A helical phenylalanine, set between a nearby glutamate and histidine and flanked by loops, marks the site addressed here on a methionyl-tRNA formyltransferase-like protein from Pseudomonadota. The binder is a nanobody (VHH). Every structure and outcome below reflects how a prediction model sees the interface, and none comes from a laboratory measurement.

Target sequence: MDQFDETLRKATANLKENYFQLPIAGSEKVTYRERVYCYELYHQMRVHWPKESMYSLCGEIDKGGHPLVRGNGLDNLKPDFLVHVPGTMDENYLVMEVKPGNCSSKGIAKDIETLNAFVQHANYQRAILLIYGTTLDNLSKRVQNELQRANGEVEIWTHNTCLFSASREG

Starting nanobody: EVQLVESGGGLVQAGGSLRLSCAASGSISNALFVGWYRQAPGKQRVVVASIIAGSLLYYSNSVKGRFTISRDNAKNTVYLQMNSLKPEDTAVYYCWLYRVGEGDYWGQGTQVTVSS

Here is the predicted structure of the unmutated complex.
């Protein structure tokens, strides 16, 4: 089993219920809820990160776009997580985007485009879309169709509740 | 629509240096990638260096430590400083920009020839 996959499973298994903050119908706080999940995921991945790894984890905290210093739309273009050799970029291992279970098919399509662009243009070896707070079957048919089109080039992972770890679909 | 115009190519002796410039007709600060590809005779076009999401720097293994990418957002200009040039760096160098939802934009290319 890949060291990253073990780290992701351990990290997601340690995310407590309050970090899943599901969207409320009619709410525009989706980005806040996603940010809360991503900050804790970053922390848990750092806690479980292999000490001998040559890869560094870059996460949500490294993004520009903090609400107090928000720039233009460019800050929203950065992926939620990157795994690569720092400084030299000798090995670009993994890029990951994270979406809550109430994600739209348009949001999924943009994330898939970004992930594919990193693989194609920056030589990242793996691309993951992690959807939390749901199972694959509970997503809308439009979202499921978008995910099915991307599967094989982008790995789809789900993290249902705090009682489970993330797992790879299909 | 973004137009990209490269300059600074030419003939240089091995071990020498060149600096490429790319002027963009629109903002480069909102691009997911901005940077440089090259295409050697009979080969595929491959990435050389890029600025990713405004701050991350990527270099192919063949140019690491020798080439430096930089930008000036106020001038919408991207630079490639090429040091310690080798004959295998001979190629047409293309300025390139990628925007999410729009795709790739390419310059016309500038020839770099490194003689032994």
């Amino acid at each position: 089993m890949d060291q990253f996959d073990e780290t992701l499973r351990k990290a997601t298994a340690n995310l407590k219920e309050n970090y899943f903050q599901l969207p409320i119908a009619g709410s525009e706080k989706v980005t806040y809820r996603e940010r809360v999940y991503c900050y804790e995921l970053y922390h848990q991945m750092r806690v479980h990160w292999p000490k001998e790894s040559m890869y560094s984890l870059c996460g949500e905290i490294d993004k520009g776009g903090h609400p107090l210093v928000r720039g233009n739309g460019l800050d929203n273009l950065k992926p939620d997580f990157l795994v690569h050799v720092p400084g030299t970029m000798d090995e670009n291992y993994l890029v990951m985007e994270v979406k809550p279970g109430n994600c739209s098919s348009k949001g999924i399509a943009k994330d898939i485009e970004t992930l594919n662009a990193f693989v194609q243009h920056a030589n990242y070896q793996r691309a993951i879309l992690l959807i939390y707070g749901t199972t694959l079957d509970n997503l809308s048919k439009r979202v499921q169709n978008e995910l099915q089109r991307a599967n094989g080039e982008v790995e789809i992972w789900t993290h249902n509740t705090c009682l489970f770890s993330a797992s790879r679909e299909g | 629509e973004v137009q990209l115009v490269e300059s600074g190519g030419g003939l240089v002796q091995a071990g020498g240096s060149l600096r490429l410039s790319c002027a963009a007709s629109g903002s480069i600060s909102n691009a997911l990638f901005v940077g440089w590809y090259r295409q050697a005779p009979g080969k595929q076009r491959v990435v050389v260096a890029s600025i990713i999401a405004g701050s991350l720097l990527y270099y192919s293994n063949s140019v690491k430590g020798r080439f430096t990418i930089s930008r000036d957002n106020a001038k919408n200009t991207v630079y490639l400083q090429m040091n310690s040039l080798k004959p295998e760096d001979t190629a047409v160098y293309y300025c390139w920009l990628y925007r999410v939802g729009e795709g790739d934009y390419w310059g016309q290319g500038t020839q770099v020839t490194v003689s032994s």

Residues are numbered sequentially along each chain, not by an antibody scheme. Each step makes substitutions in the baseline, the best nanobody so far, and is judged against it.

The first step, L57→P + Y59→E, ranks lower than the starting design. Both CDR2 residues originally just graze target M89. P57 has no steady contact, and E59 only brushes the target's G87–M89 loop. Such faint contacts do not explain the loss, and neither substitution is kept.

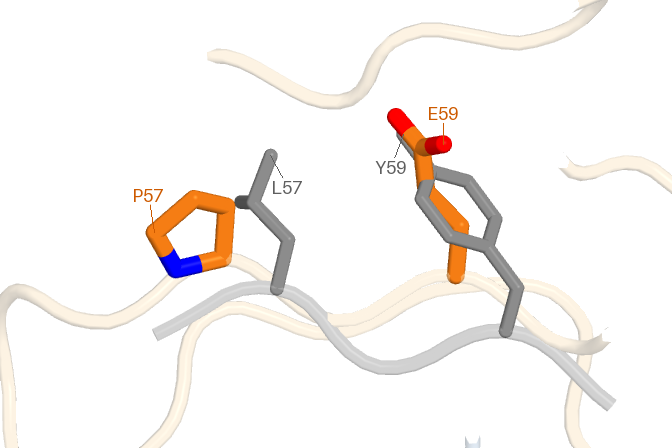
L57→P + Y59→E, with old side chains gray and new ones orange; target residues, blue in close-ups, are too distant to appear here. Here and below, any dashes link polar atoms that lie close in one sampled model; the description keeps to bonds found in a majority of the models.

F33→R + W96→L is expected to give a much weaker binder. In the baseline, F33 of CDR1 rests against target A117, F118, H121 and A122, while W96 of CDR3 also leans on H121. The variant cannot be placed reliably on the target. Removing both aromatic rings and bringing a charge to a largely nonpolar patch are plausible causes, though their effects are not separated.

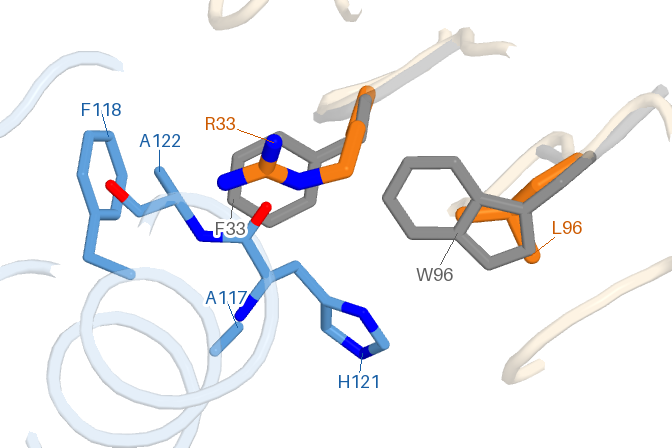
F33→R + W96→L overlaid on the baseline pose, beside target A117, F118, H121 and A122.

With F33→L + Y58→R + G101→S, the design ranks far lower. All three CDRs change at once: besides the F33 contacts, the baseline has Y58 lying against target M89 and hydrogen bonding to target N123, and the G101 backbone bonding to target E113. No dependable arrangement emerges for the variant, so the loss cannot be traced to one substitution.

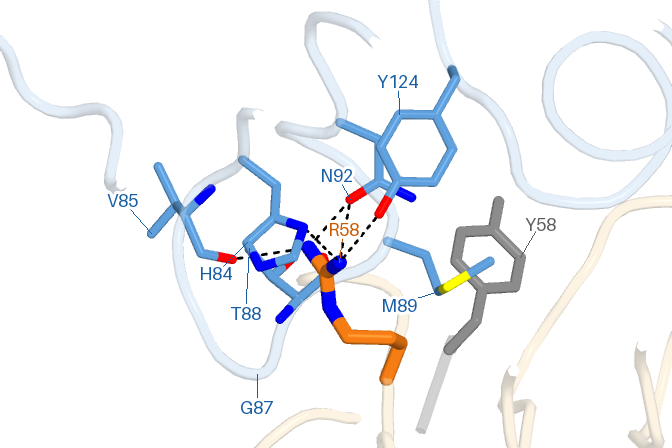
Y58→R near target H84, G87, T88, M89 and Y124.

F33→E alone makes for a much weaker predicted binder, with no well-defined position on the target. A carboxylate replaces the ring that covered target A117, F118, H121 and A122. Burying it would probably cost its bound water while supplying little of the lost hydrophobic contact.

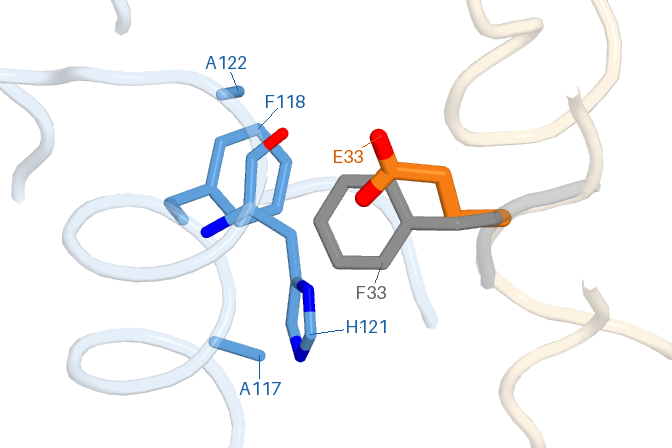
F33→E superimposed on the baseline pose, with target A117, F118, H121 and A122.

The next step, F33→W, also ranks far lower. Tryptophan is aromatic and largely hydrophobic, yet the complex again becomes uncertain. Aromatic character is evidently not enough, and the space beside target F118 and H121 may be too tight for the larger indole.

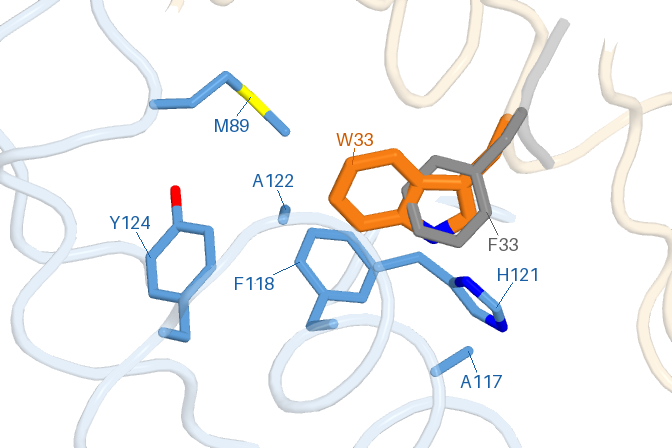
F33→W among target M89, A117, F118, H121, A122 and Y124.

For Y58→W + Y98→R + D104→Y, the expectation is a far weaker binder. Baseline Y98, in CDR3, hydrogen bonds to target E113 and lies along A117 and H121 of the same helix. Binder Y58 meets target M89 and N123, while binder D104 merely skims H121. The variant yields no trustworthy contacts to compare. Loss of the Y98 ring and added bulk at the other positions are both possible causes, and the starting design remains the baseline.

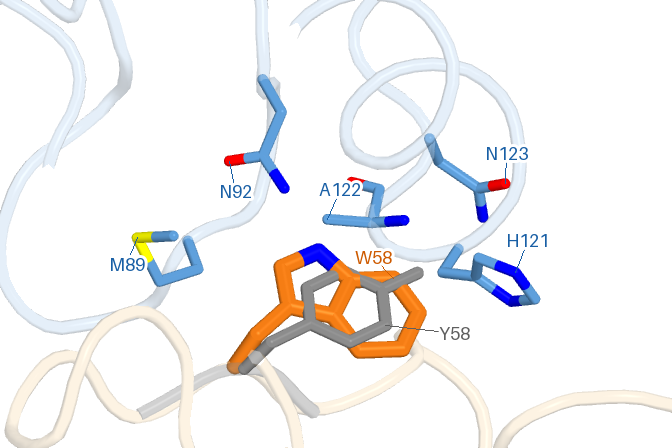
Y58→W overlaid on the baseline pose, near target M89, N92, H121, A122 and N123.

Y58→M + Y59→M ranks higher and becomes the new baseline. M58 gives up the tyrosine's hydrogen bond to target N123 but spreads its packing from M89 alone to target H84, G87, T88 and M89. Position 59, previously in light contact, now forms backbone-to-backbone hydrogen bonds with target G87 and M89, and its backbone also bonds to T88. A flexible methionine may fit this loop better than a rigid ring and let CDR2 draw closer, although the gain belongs to the pair.

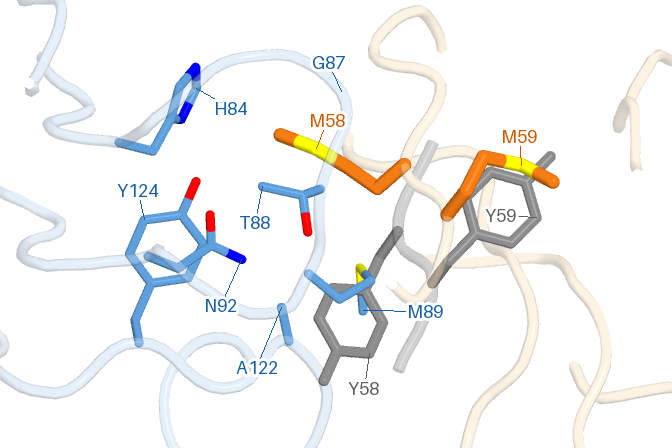
Y58→M + Y59→M with target H84, G87, T88 and M89.

The S29→L + M58→Y variant is expected to be a weaker binder and is set aside. Position 29 in CDR1 stays at the fringe of target L74 and L77 with either side chain. The restored Y58 packs only against target M89, and framework V47 loses its own contact with that methionine. A new hydrogen bond from binder Y37 to target H121 apparently does not compensate. The pattern supports methionine at 58, without excluding an effect of L29.

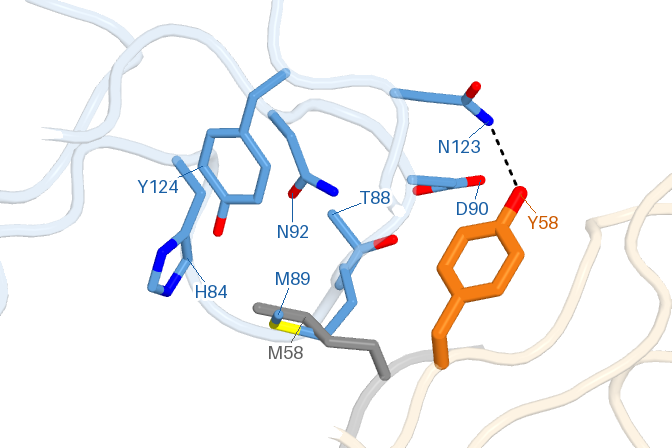
M58→Y beside target H84, T88, M89, N123 and Y124.

L32→D ranks far lower. The CDR1 leucine sits against target T114 and F118, and with aspartate in its place the nanobody has no convincing placement. The two side chains are similarly branched, so the likely problem is a charge where the target's phenyl ring needs a nonpolar neighbor.

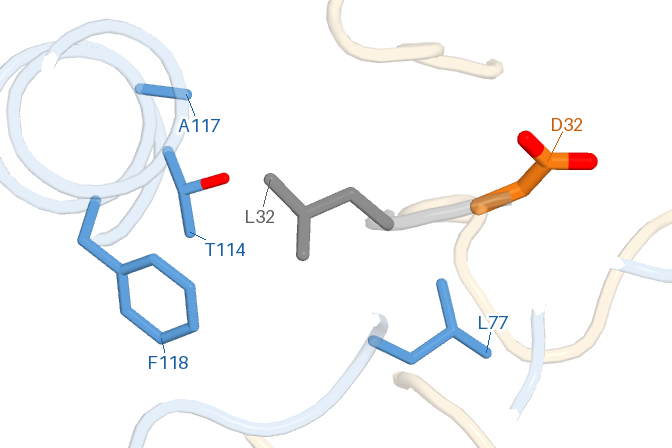
L32→D superimposed on the baseline pose, with target L77, T114, A117 and F118.

D104→S is expected to give a stronger binder and is carried forward. The CDR3 aspartate only grazes target H121, and serine makes no lasting target contact, so direct contacts do not account for the gain. Removing a negative charge at the rim, or altering the conformation of CDR3, might contribute.

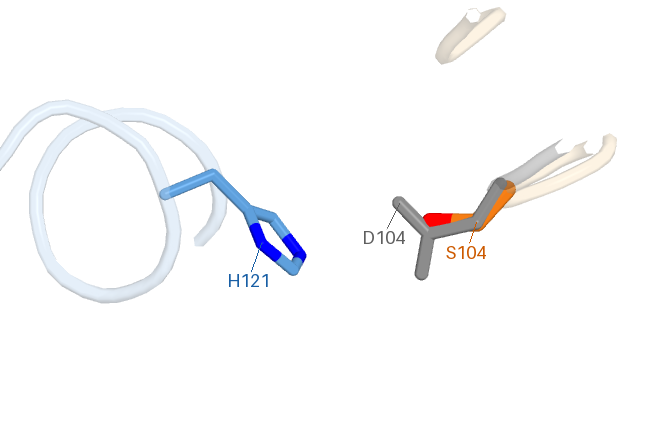
D104→S next to target H121.

After S50→K + S55→R + S104→T, the design ranks lower and the baseline stands. Binder S55 hydrogen bonds to target K78, whereas R55 puts a positive charge close to that lysine. K50 gains a hydrogen bond to the backbone of target H121, T104 brushes the same histidine, and binder L32 picks up target L77. Framework N61, however, loses its hydrogen bond to target D90. Repulsion at K78 is a reasonable explanation, though it is not tested alone.

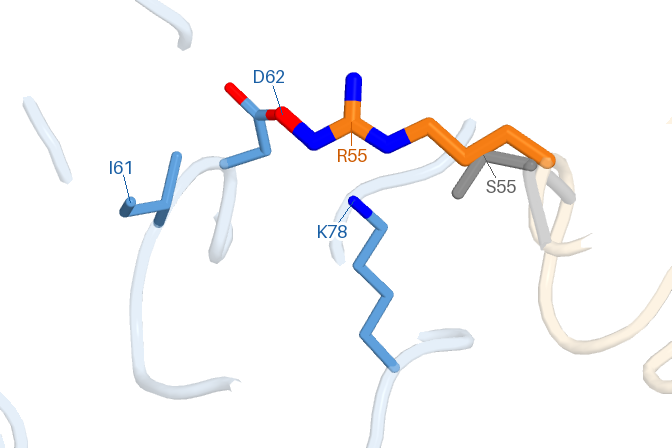
S55→R with target I61, D62 and K78.

M59→Y + E102→K leaves the ranking about level and is not adopted. In the current baseline model M59 only skims the target loop, so its backbone bonds vary between predictions. Y59 forms them with target G87 and M89, while binder I52 gains contact with M89 and binder N61 with target D90. Position 102 remains at the edge of target E113 despite the charge reversal. Since backbone bonds need no particular side chain, the result suggests that position 58 mattered more in the earlier methionine pair.

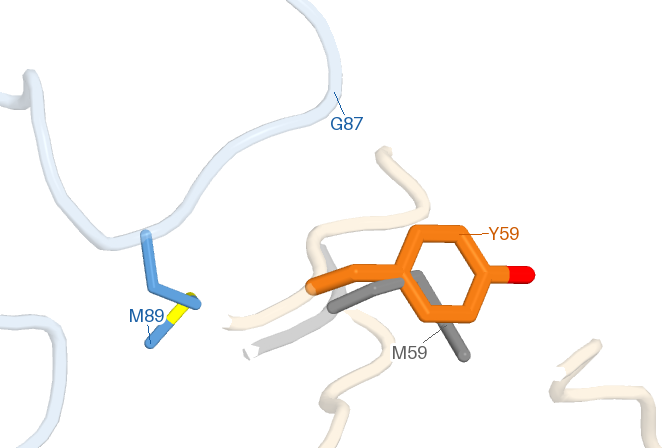
M59→Y alongside target G87 and M89.

A much weaker binder is expected from F33→T + Y98→L. The two baseline rings share target A117 and H121, with F33 also reaching F118 and A122, and Y98 bonding to target E113. The variant's placement is unreliable, probably because the smaller side chains cannot cover this face of the helix.

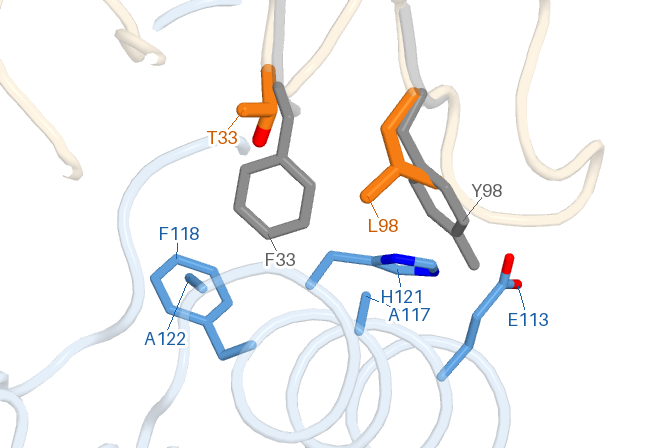
F33→T + Y98→L overlaid on the baseline pose, with target E113, A117, F118, H121 and A122.

On its own, F33→L ranks lower. Leucine keeps target A117 and H121 but no longer packs against F118 or A122. Binder S50, I52 and M59 gain contacts with target M89, A122 and G87, respectively, without making up the difference. The penalty is milder than those seen earlier for glutamate and tryptophan, consistent with a hydrophobic space that leucine partly fills and phenylalanine fits. F33 stays.

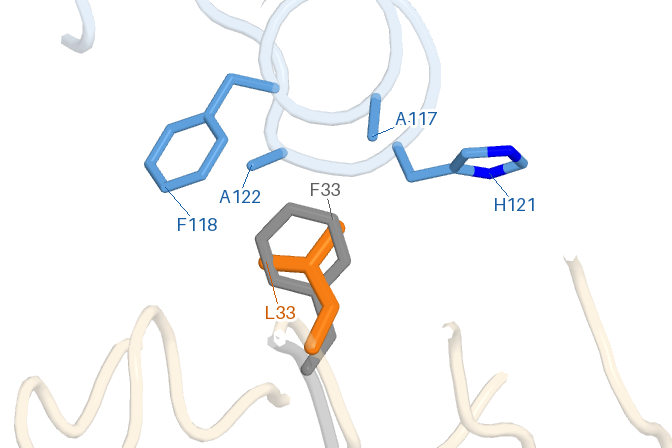
F33→L against target A117, F118, H121 and A122.

S29→A + L57→P + V100→L is expected to be a stronger binder, and all three substitutions enter the baseline. In CDR3, V100 lies against target K110 and E113, whereas L100 meets E113 and T114. A29 and P57 remain marginal, near target L77 and G87. Binder S50 gains packing with target M89, and the M59 backbone bonds to target G87 and T88. In exchange, binder L32 loses target T114, and Y98 loses its hydrogen bond to E113.

Leucine may suit the helix better, and proline may steady CDR2, but neither effect is isolated. Proline's presence here does suggest that the first step's loss came from Y59→E or from the different surrounding sequence.

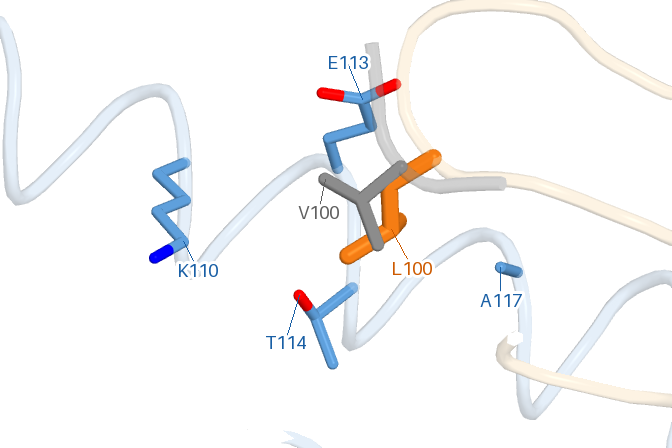
V100→L with target K110, E113, T114 and A117.

Y98→N + L100→Y ranks far lower. Y98 covers target A117 and H121, while the short asparagine scarcely reaches H121. Y100 keeps target E113 but trades T114 for K110. Because Y98 already lacks its E113 hydrogen bond in this baseline, lost ring packing is a likely cause, although the bulk of Y100 may add to it.

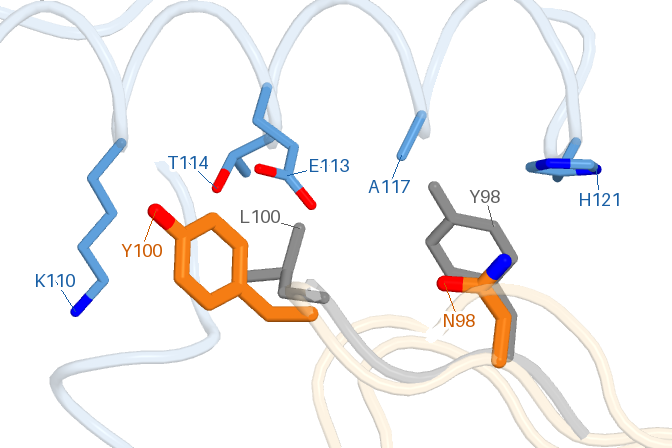
Y98→N + L100→Y beside target K110, E113, T114, A117 and H121.

The best design overall carries S29→A + L57→P + Y58→M + Y59→M + V100→L + D104→S. It ranks far higher than the starting nanobody, and its interface is predicted with confidence.

Final nanobody: EVQLVESGGGLVQAGGSLRLSCAASGSIANALFVGWYRQAPGKQRVVVASIIAGSLPMMSNSVKGRFTISRDNAKNTVYLQMNSLKPEDTAVYYCWLYRLGEGSYWGQGTQVTVSS

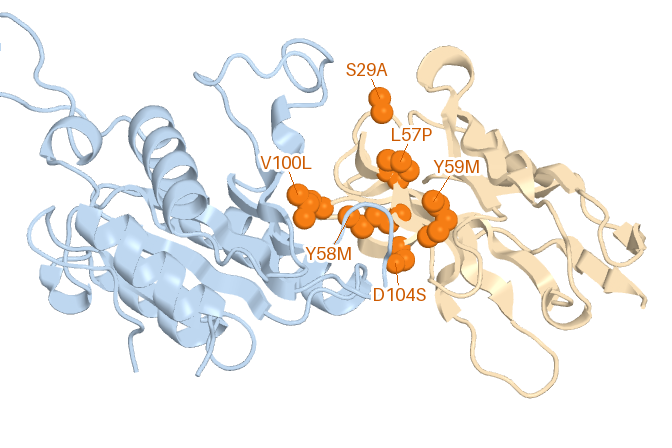
The final complex, with the target pale blue, the binder pale orange and side chains that differ from the start as orange spheres.

Against this target, the predictions favor a closely fitted hydrophobic cover for the helix running through E113 to H121. Binder F33 is central, with L32 and I52 joining it on target F118, W96 and Y98 on target H121, and L100 and the G101 backbone at target E113. At the target's H84–D90 segment, they favor a flexible methionine at binder position 58, backbone hydrogen bonds from position 59, where methionine or tyrosine appears acceptable, and polar contacts from framework N61. Serine is preferred to aspartate at binder position 104.

The clearest things to avoid in the binder are an acidic residue at 32 or 33 and a larger or smaller replacement for F33. Combined substitutions also argue, less directly, against removing the ring at 98 or placing a positive charge at 55 beside target K78.